Mutating a nanobody against a PIN family toxin

An isoleucine sits on a helix of the target, with two leucines and a phenylalanine from a nanobody gathered around it. That target is a putative PIN family toxin from a toxin-antitoxin system of a Solirubrobacterales bacterium.

Target sequence: MTLRALCDTNVLVSAFIAGGPPSRVIESSIEGRVELVLADPVLGELERVLNLKLGFEPERVRNITALLINISVAQIGAPTQPVEAITGDLDDDVVLACGVNAGVHVIVSGDRRHMLPVREHSGIRIISPQALLAELLGEQ

Starting nanobody: EVQLVESGGGLVQAGGSLGLSCSASGLTLEILLMGWYRQAPGKQREFVARISLSGRTYYADTVKGRFTISRDNAKNTVYLQMNSLKPEDTAVYYCSSITEGFELYWGQGTLVTVSS

Backbone model:
């Protein structure tokens, strides 16, 4: 009934700095229309990008990660087994593996190069933030 | 400055009931999500319950069927009705809120003690 979604790092970054469809996915999670699942590798990368690349103060980075944990329904650790080579990108393959291990319905990504071309893996659909929002709207 | 103030904590016998409330002040943005967490001495803070602006609720498994969260949006206040209390429910209970703009705020906490 309620979709379980794992967002990749760039979707999460975009939600907090750019707005638009990624921000509306987070709002949908807050409202409970989609169940957010967090992966530790994604959270770690998010923290690094916000602090080191975007220059966010550590306190703000902690507030953002605490907020994401607060609204999520599950948190999944890094894969313990070798990761399947699916996307052509090692980091994206880790994200797929986390989604499989957590049993999510969708992985949300804007990555047209490595993630979106996969379309589906192990019953998990890889879709854009806009596509997820359209699907949630249709289910009202 | 945003402030969350909890009230209603106290001492109660096992099997009893207690109602908590938390009021938010100093806000200029709408509160999208309000919730309750708790922390027992020597333990990590743990999730108890949360309620969205539209009234959707989510509960920790350890409190389902015993606790009820509700909110009054006009008053920016969240409530936690705790029934069938157990000594394991003893903790400092913290209110949380997430506003538009995705900011998380915490209250100072209110102590609940459940005696056997």
């Amino acid at each position: 009934m309620t979709l379980r979604a794992l967002c990749d790092t760039n979707v999460l970054v975009s939600a907090f700095i750019a707005g638009g469809p990624p921000s509306r996915v987070i709002e949908s999670s807050i409202e409970g229309r989609v169940e957010l699942v967090l992966a530790d590798p994604v959270l770690g990368e998010l923290e690094r990008v916000l602090n080191l690349k975007l220059g966010f103060e550590p306190e703000r980075v902690r507030n953002i990660t605490a907020l994401l944990i607060n609204i999520s329904v599950a948190q999944i650790g890094a894969p313990t087994q070798p990761v399947e080579a699916i996307t052509g990108d090692l980091d994206d393959d880790v994200v797929l593996a986390c989604g499989v291990n957590a049993g999510v319905h969708v992985i949300v990504s804007g990555d047209r190069r490595h993630m979106l071309p996969v379309r589906e893996h192990s019953g998990i659909r890889i879709i854009s933030p806009q596509a997820l929002l359209a699907e949630l709207l249709g289910e009202q | 400055e945003v402030q969350l103030v909890e009230s209603g904590g106290g001492l109660v016998q096992a099997g009893g009931s207690l109602g908590l409330s938390c009021s938010a002040s100093g806000l200029t943005l709408e509160i999208l999500l309000m919730g309750w967490y708790r922390q027992a001495p020597g333990k990590q803070r743990e999730f108890v319950a949360r309620i969205s602006l539209s009234g959707r609720t989510y509960y920790a498994d350890t409190v389902k069927g015993r606790f009820t969260i509700s909110r009054d949006n006009a008053k920016n206040t969240v409530y936690l009705q705790m029934n069938s209390l157990k000594p394991e429910d003893t903790a400092v209970y913290y209110c949380s809120s997430i506003t538009e703009g995705f900011e998380l705020y915490w209250g100072q906490g209110t102590l609940v003690t459940v005696s056997s």

Numbering runs sequentially along each chain, without an antibody scheme. The isoleucine is target I30, in a mostly helical site that also includes acidic E27 and E31, a loop at G32, and a stretch from N63 to I71.

Each round mutates the reference, meaning the best nanobody so far. All structures and binding outcomes here are computed, and none is measured.

1. Problem: Binder L32, in CDR1, rests against target I30. What does L32V do? Solution: It is predicted to diminish binding sharply. Valine still touches I30, so the contacts alone do not explain the loss.

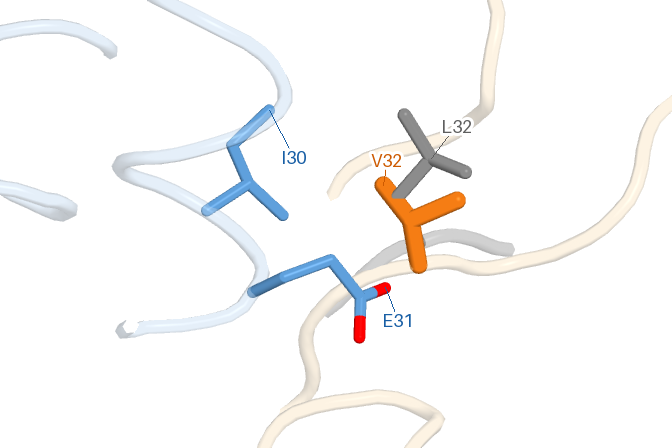
L32V near target I30 and E31, with the old side chain gray, the new one orange and target residues blue. The close-ups each come from a single predicted structure, whose polar contacts are dashed; only those that persist from model to model count as bonds in the text.

2. Problem: In CDR2, binder S52 touches and hydrogen-bonds to target E31, while I98 in CDR3 lies against target L67 and N70. How do S52F and I98L fare together? Solution: Predicted binding is greatly diminished. The complex cannot be modelled reliably, so there are no new contacts to read. Phenylalanine lacks the hydroxyl that suits a glutamate partner, a plausible cause, but either mutation could be responsible.

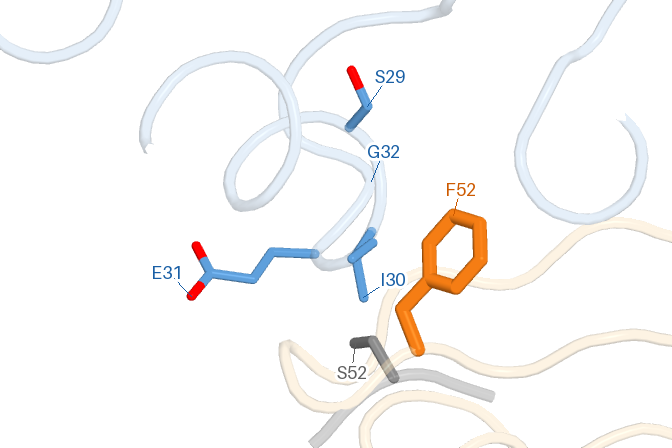
S52F beside target S29, I30, E31 and G32.

3. Problem: Binder R56, in CDR2, leans on target G32 and hydrogen-bonds to its backbone. What follows from R56Q? Solution: The mutation is predicted to diminish binding severely. Again the nanobody's placement is uncertain. Glutamine is shorter and neutral, and may be unable to hold the target loop as arginine does.

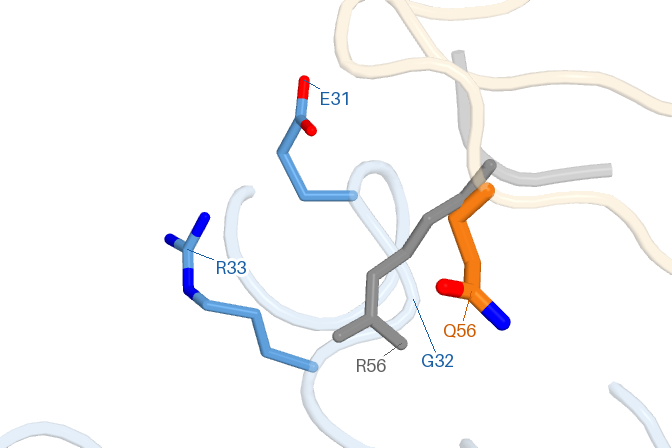
R56Q with target E31, G32 and R33.

4. Problem: Binder L53, in CDR2, grazes target E31, and binder I98 contacts target L67 and N70. What about L53P with I98L? Solution: The pair is predicted to diminish binding. The nanobody shifts, with P53 still grazing E31 and L98 keeping only L67. Binder Y37 and R50 lose hydrogen bonds to N70, which new contacts around target I30 apparently fail to offset. Neither mutation is tested alone.

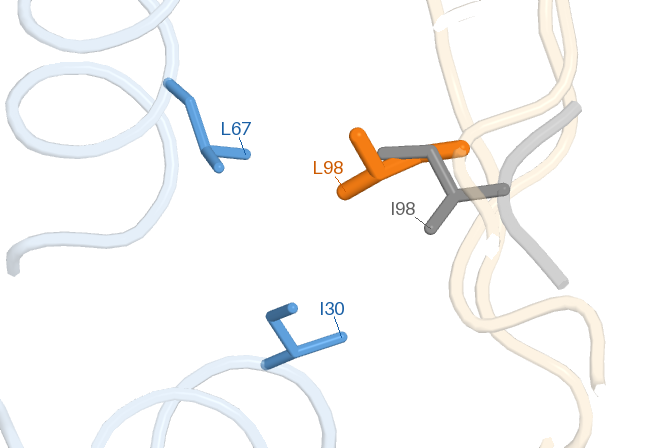
I98L near target I30 and L67, with the old binder laid onto the new pose.

5. Problem: Binder L104, in CDR3, nestles against target A66 and L67, and its backbone hydrogen-bonds to target N63. How does L104M compare? Solution: Modelled binding diminishes steeply. Methionine gives up those contacts and meets target N70, which binder I98 no longer touches. Leucine's branched tip probably fits this helix better than a long, flexible chain.

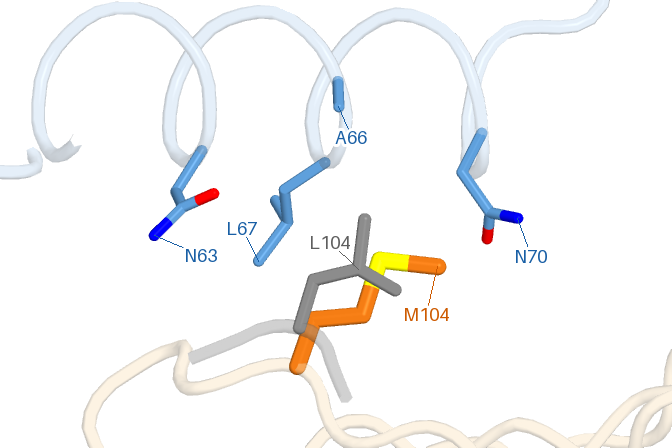
L104M among target N63, A66, L67 and N70.

6. Problem: Binder L33, in CDR1, also sits against target I30. What happens with L33D? Solution: Predicted binding is essentially unchanged, and the starting design remains the reference. Aspartate only brushes I30, while binder R50 moves its hydrogen bonding from the backbone of target N70 and I71 to that of I30. That rearrangement may make up for the lost packing.

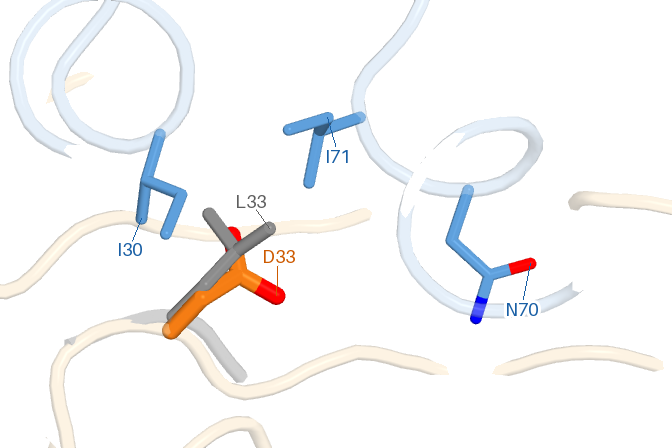
L33D with target I30, N70 and I71.

7. Problem: Neither binder E30 in CDR1 nor E100 in CDR3 holds a lasting contact with the target. What do E30S and E100K bring? Solution: They are predicted to boost binding, and both enter the reference. K100 forms a salt bridge with target E27, although binder R50 lets go of target I71. Removing negative charge and pairing lysine with an acid plausibly suits this site, but the credit cannot be divided between the mutations.

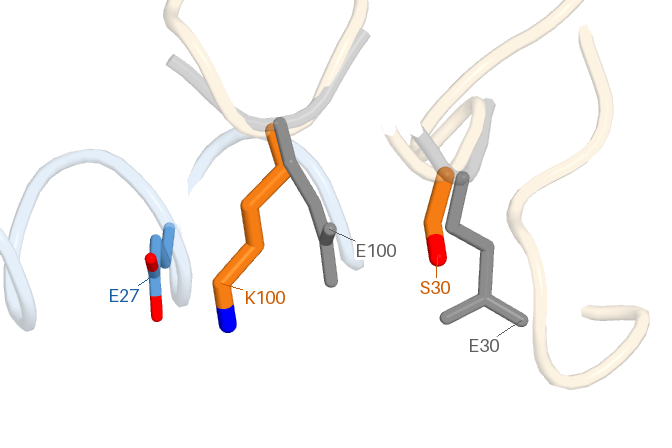
E100K and E30S, shown with target E27.

8. Problem: Binder L32 touches target I30, and binder L104 engages target N63, A66 and L67. What comes of L32F plus L104T? Solution: Together they are expected to diminish binding substantially. In a shifted pose, F32 spreads over target E27, I30 and E31, while T104 has no stable partner and binder Y37 leaves target N70. Losing the L104 contacts may outweigh the added packing, though F32 could itself be disruptive.

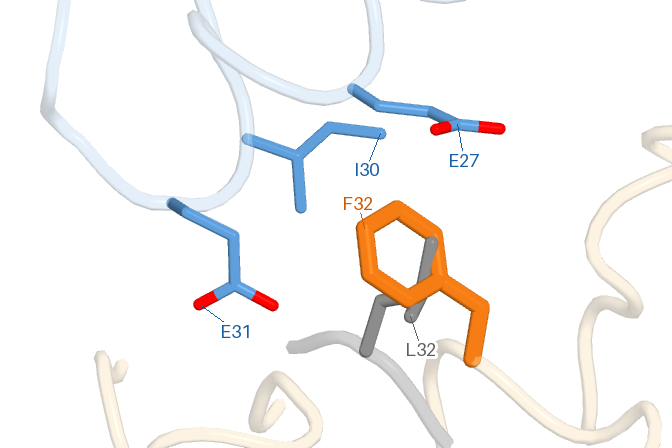
L32F beside target E27, I30 and E31.

9. Problem: In the current reference, binder Y58 in CDR2 lies against target G32 and hydrogen-bonds to its backbone. Where does Y58K lead? Solution: It is predicted to boost binding and is carried forward. Lysine merely skims target V73, so direct contacts do not account for the gain. Extra positive charge near an acidic site is one possibility.

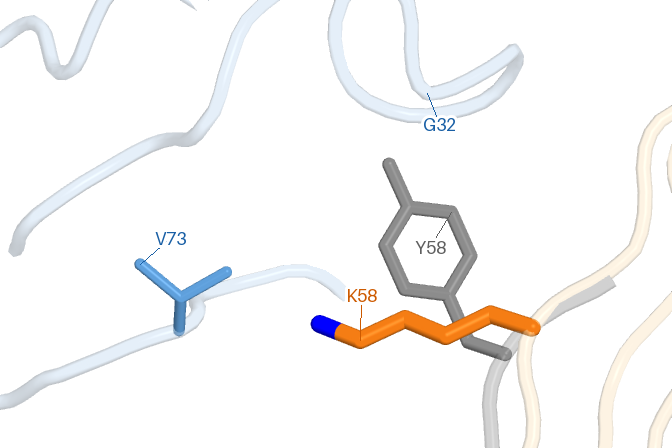
Y58K with target G32 and V73.

10. Problem: In CDR2, binder R50 hydrogen-bonds to the backbone of target N70, and binder K58 skims target V73. What is the effect of R50A with K58V? Solution: Binding is predicted to diminish by a wide margin. The pose moves, leaving A50 without a regular partner and V58 just reaching N70. The salt bridge from binder K100 and the hydrogen bond from binder R56 both disappear. Either positive side chain, or both, may help orient the nanobody.

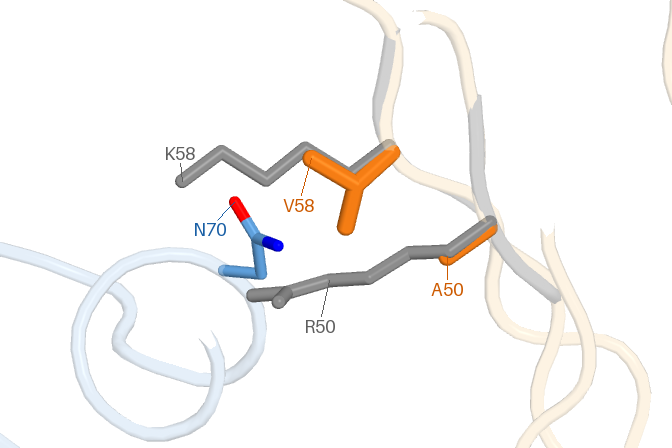
R50A and K58V near target N70, with the old binder laid onto the new pose.

11. Problem: Binder T57 lies in CDR2 without any persistent target contact. Does T57A matter? Solution: Computed binding stays about level, and the reference keeps threonine. Alanine does not engage the target either, which probably explains the tolerance.

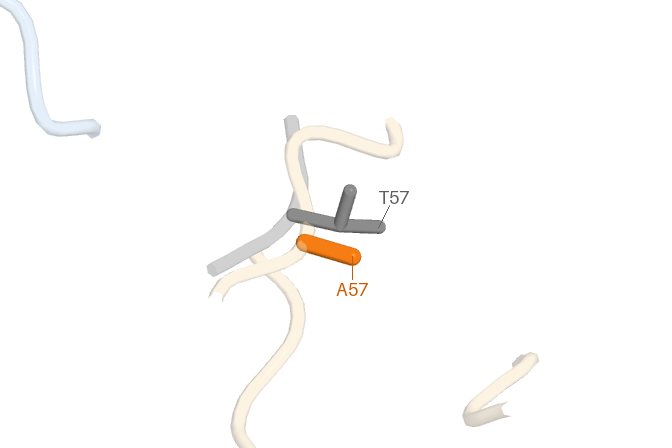
T57A, with no target residue close enough to draw.

12. Problem: Binder L104 still contacts target N63, A66 and L67. How does L104V perform? Solution: This mutation is predicted to diminish binding heavily. Valine scarcely reaches L67, and the backbone bond to N63 is gone, although binder L32 picks up target E27. Taken with methionine, the result suggests that this position needs leucine's shape as well as its hydrophobicity.

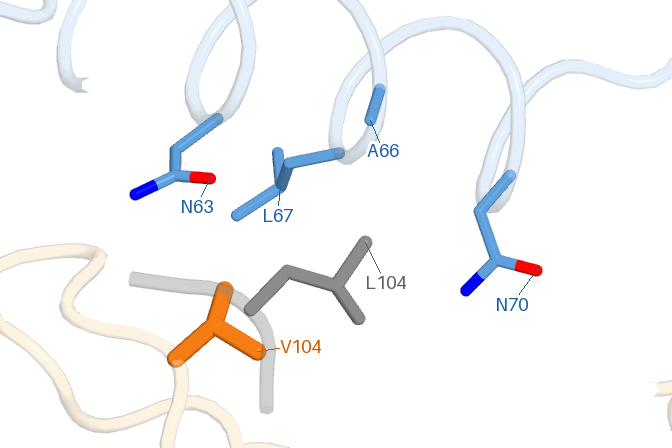
L104V among target N63, A66, L67 and N70.

13. Problem: Binder F102, in CDR3, sits among target F16, S23, I26, E27 and I30, with its backbone hydrogen-bonded to target R60. What does F102L change? Solution: It is predicted to diminish binding. Leucine keeps much of the patch and adds target A15, but loses I30 and R60, while binder L104 loses its bond to target N63. A broad aromatic ring likely fills this largely hydrophobic surface better.

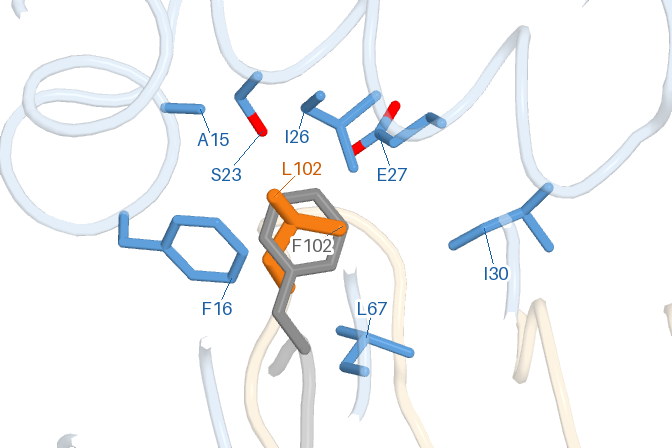
F102L with target A15, F16, S23, I26, E27, I30 and L67.

14. Problem: Binder T99, in CDR3, makes no sustained contact with the target. What results from T99I? Solution: Predicted binding diminishes. Isoleucine finds no partner either, so the contacts offer no explanation. An effect on the shape of CDR3 is possible.

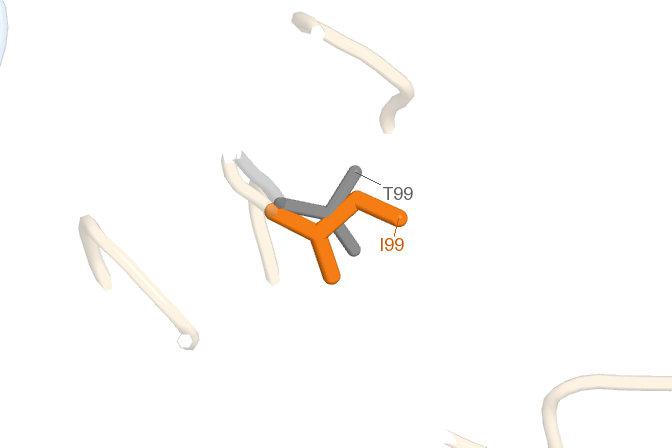
T99I, with no target residue near enough to show.

15. Problem: Binder R50 hydrogen-bonds to the backbone of target N70. What if R50D reverses its charge? Solution: The reversal is predicted to diminish binding. Aspartate also bonds to N70, and binder K58 takes over the backbone, but binder R56 and L104 lose their hydrogen bonds and binder F102 leaves target I30. The cost seems to be spread across the interface.

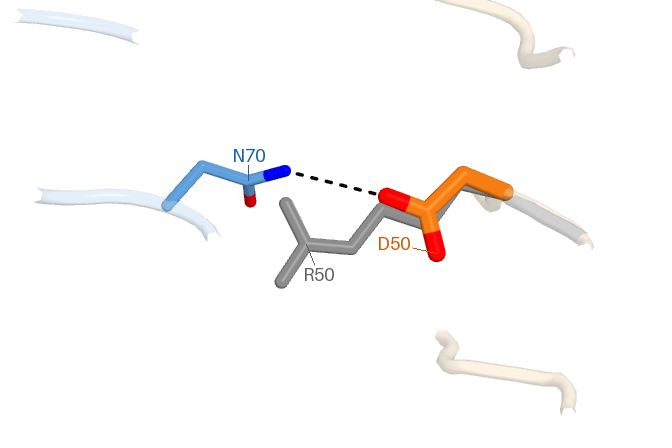
R50D at target N70, with the old binder laid onto the new pose.

16. Problem: Binder M34, in CDR1, has no consistent partner on the target. How does M34Y turn out? Solution: Tyrosine is predicted to boost binding and joins the reference. It makes no stable target contact itself, but the backbone of binder L53 gains a hydrogen bond to target E31. The larger side chain may act indirectly by adjusting the neighbouring loops.

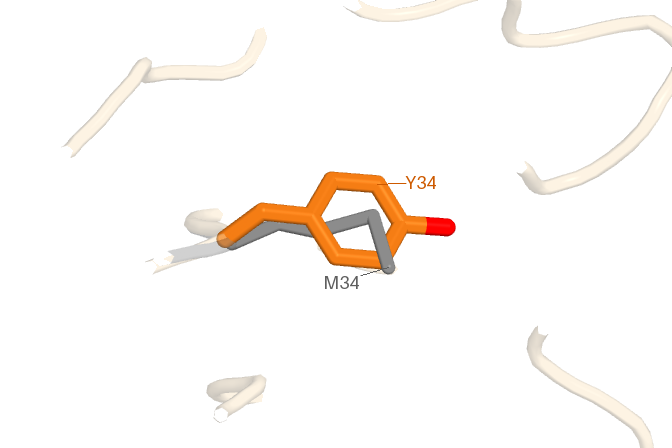
M34Y, with no target residue within drawing range.

17. Problem: Binder F102 still touches target F16, S23, I26, E27 and I30, and bonds through its backbone to target R60. What does F102I do? Solution: It is predicted to diminish binding drastically. Isoleucine retains only F16, I26 and E27, and binder Y37 loses its bond to target N70 as binder R50 gains one. Like leucine, it appears unable to cover the surface that the ring spans.

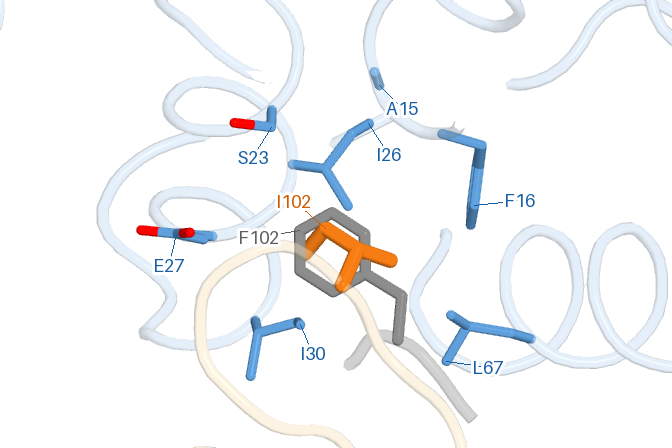
F102I with target A15, F16, S23, I26, E27, I30 and L67.

The best design overall comes from round 16. It carries E30S, M34Y, Y58K and E100K, which together are predicted to boost binding greatly over the start, and its interface is modelled with confidence.

Final nanobody: EVQLVESGGGLVQAGGSLGLSCSASGLTLSILLYGWYRQAPGKQREFVARISLSGRTKYADTVKGRFTISRDNAKNTVYLQMNSLKPEDTAVYYCSSITKGFELYWGQGTLVTVSS

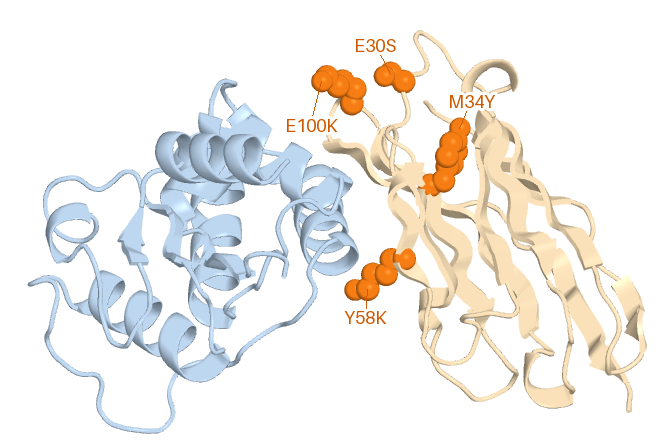
The whole final complex, with the target pale blue, the binder pale orange and the side chains that differ from the start as orange spheres.

So what does this target want from a binder? The predictions favor hydrophobic side chains of particular shapes: an aromatic ring at binder 102 for the patch around target F16, I26 and I30, leucine at 104 for target A66 and L67, and leucine at 32 against target I30. Binder I98 also rests on L67, though its role is never isolated. Binder L33 is more forgiving and tolerates aspartate.

Around that core, the favored design offers hydrogen bonds to target E31 from binder S52, S54 and the backbone of L53, and to target N70 from framework Y37. It keeps arginine at binder 56 against target G32, despite the like charge of target R33 nearby, and arginine at binder 50, although that residue has no steady contact in the final model. Lysines at binder 58 and 100 fit an apparent preference for positive charge, with K100 pairing with target E27. Binder Y34 seems to help without touching the target.

The predictions argue against an acid at binder 50, glutamine at 56 and isoleucine at 99. They also argue against seemingly mild hydrophobic swaps at 32, 102 and 104, where every replacement tried alone diminishes predicted binding.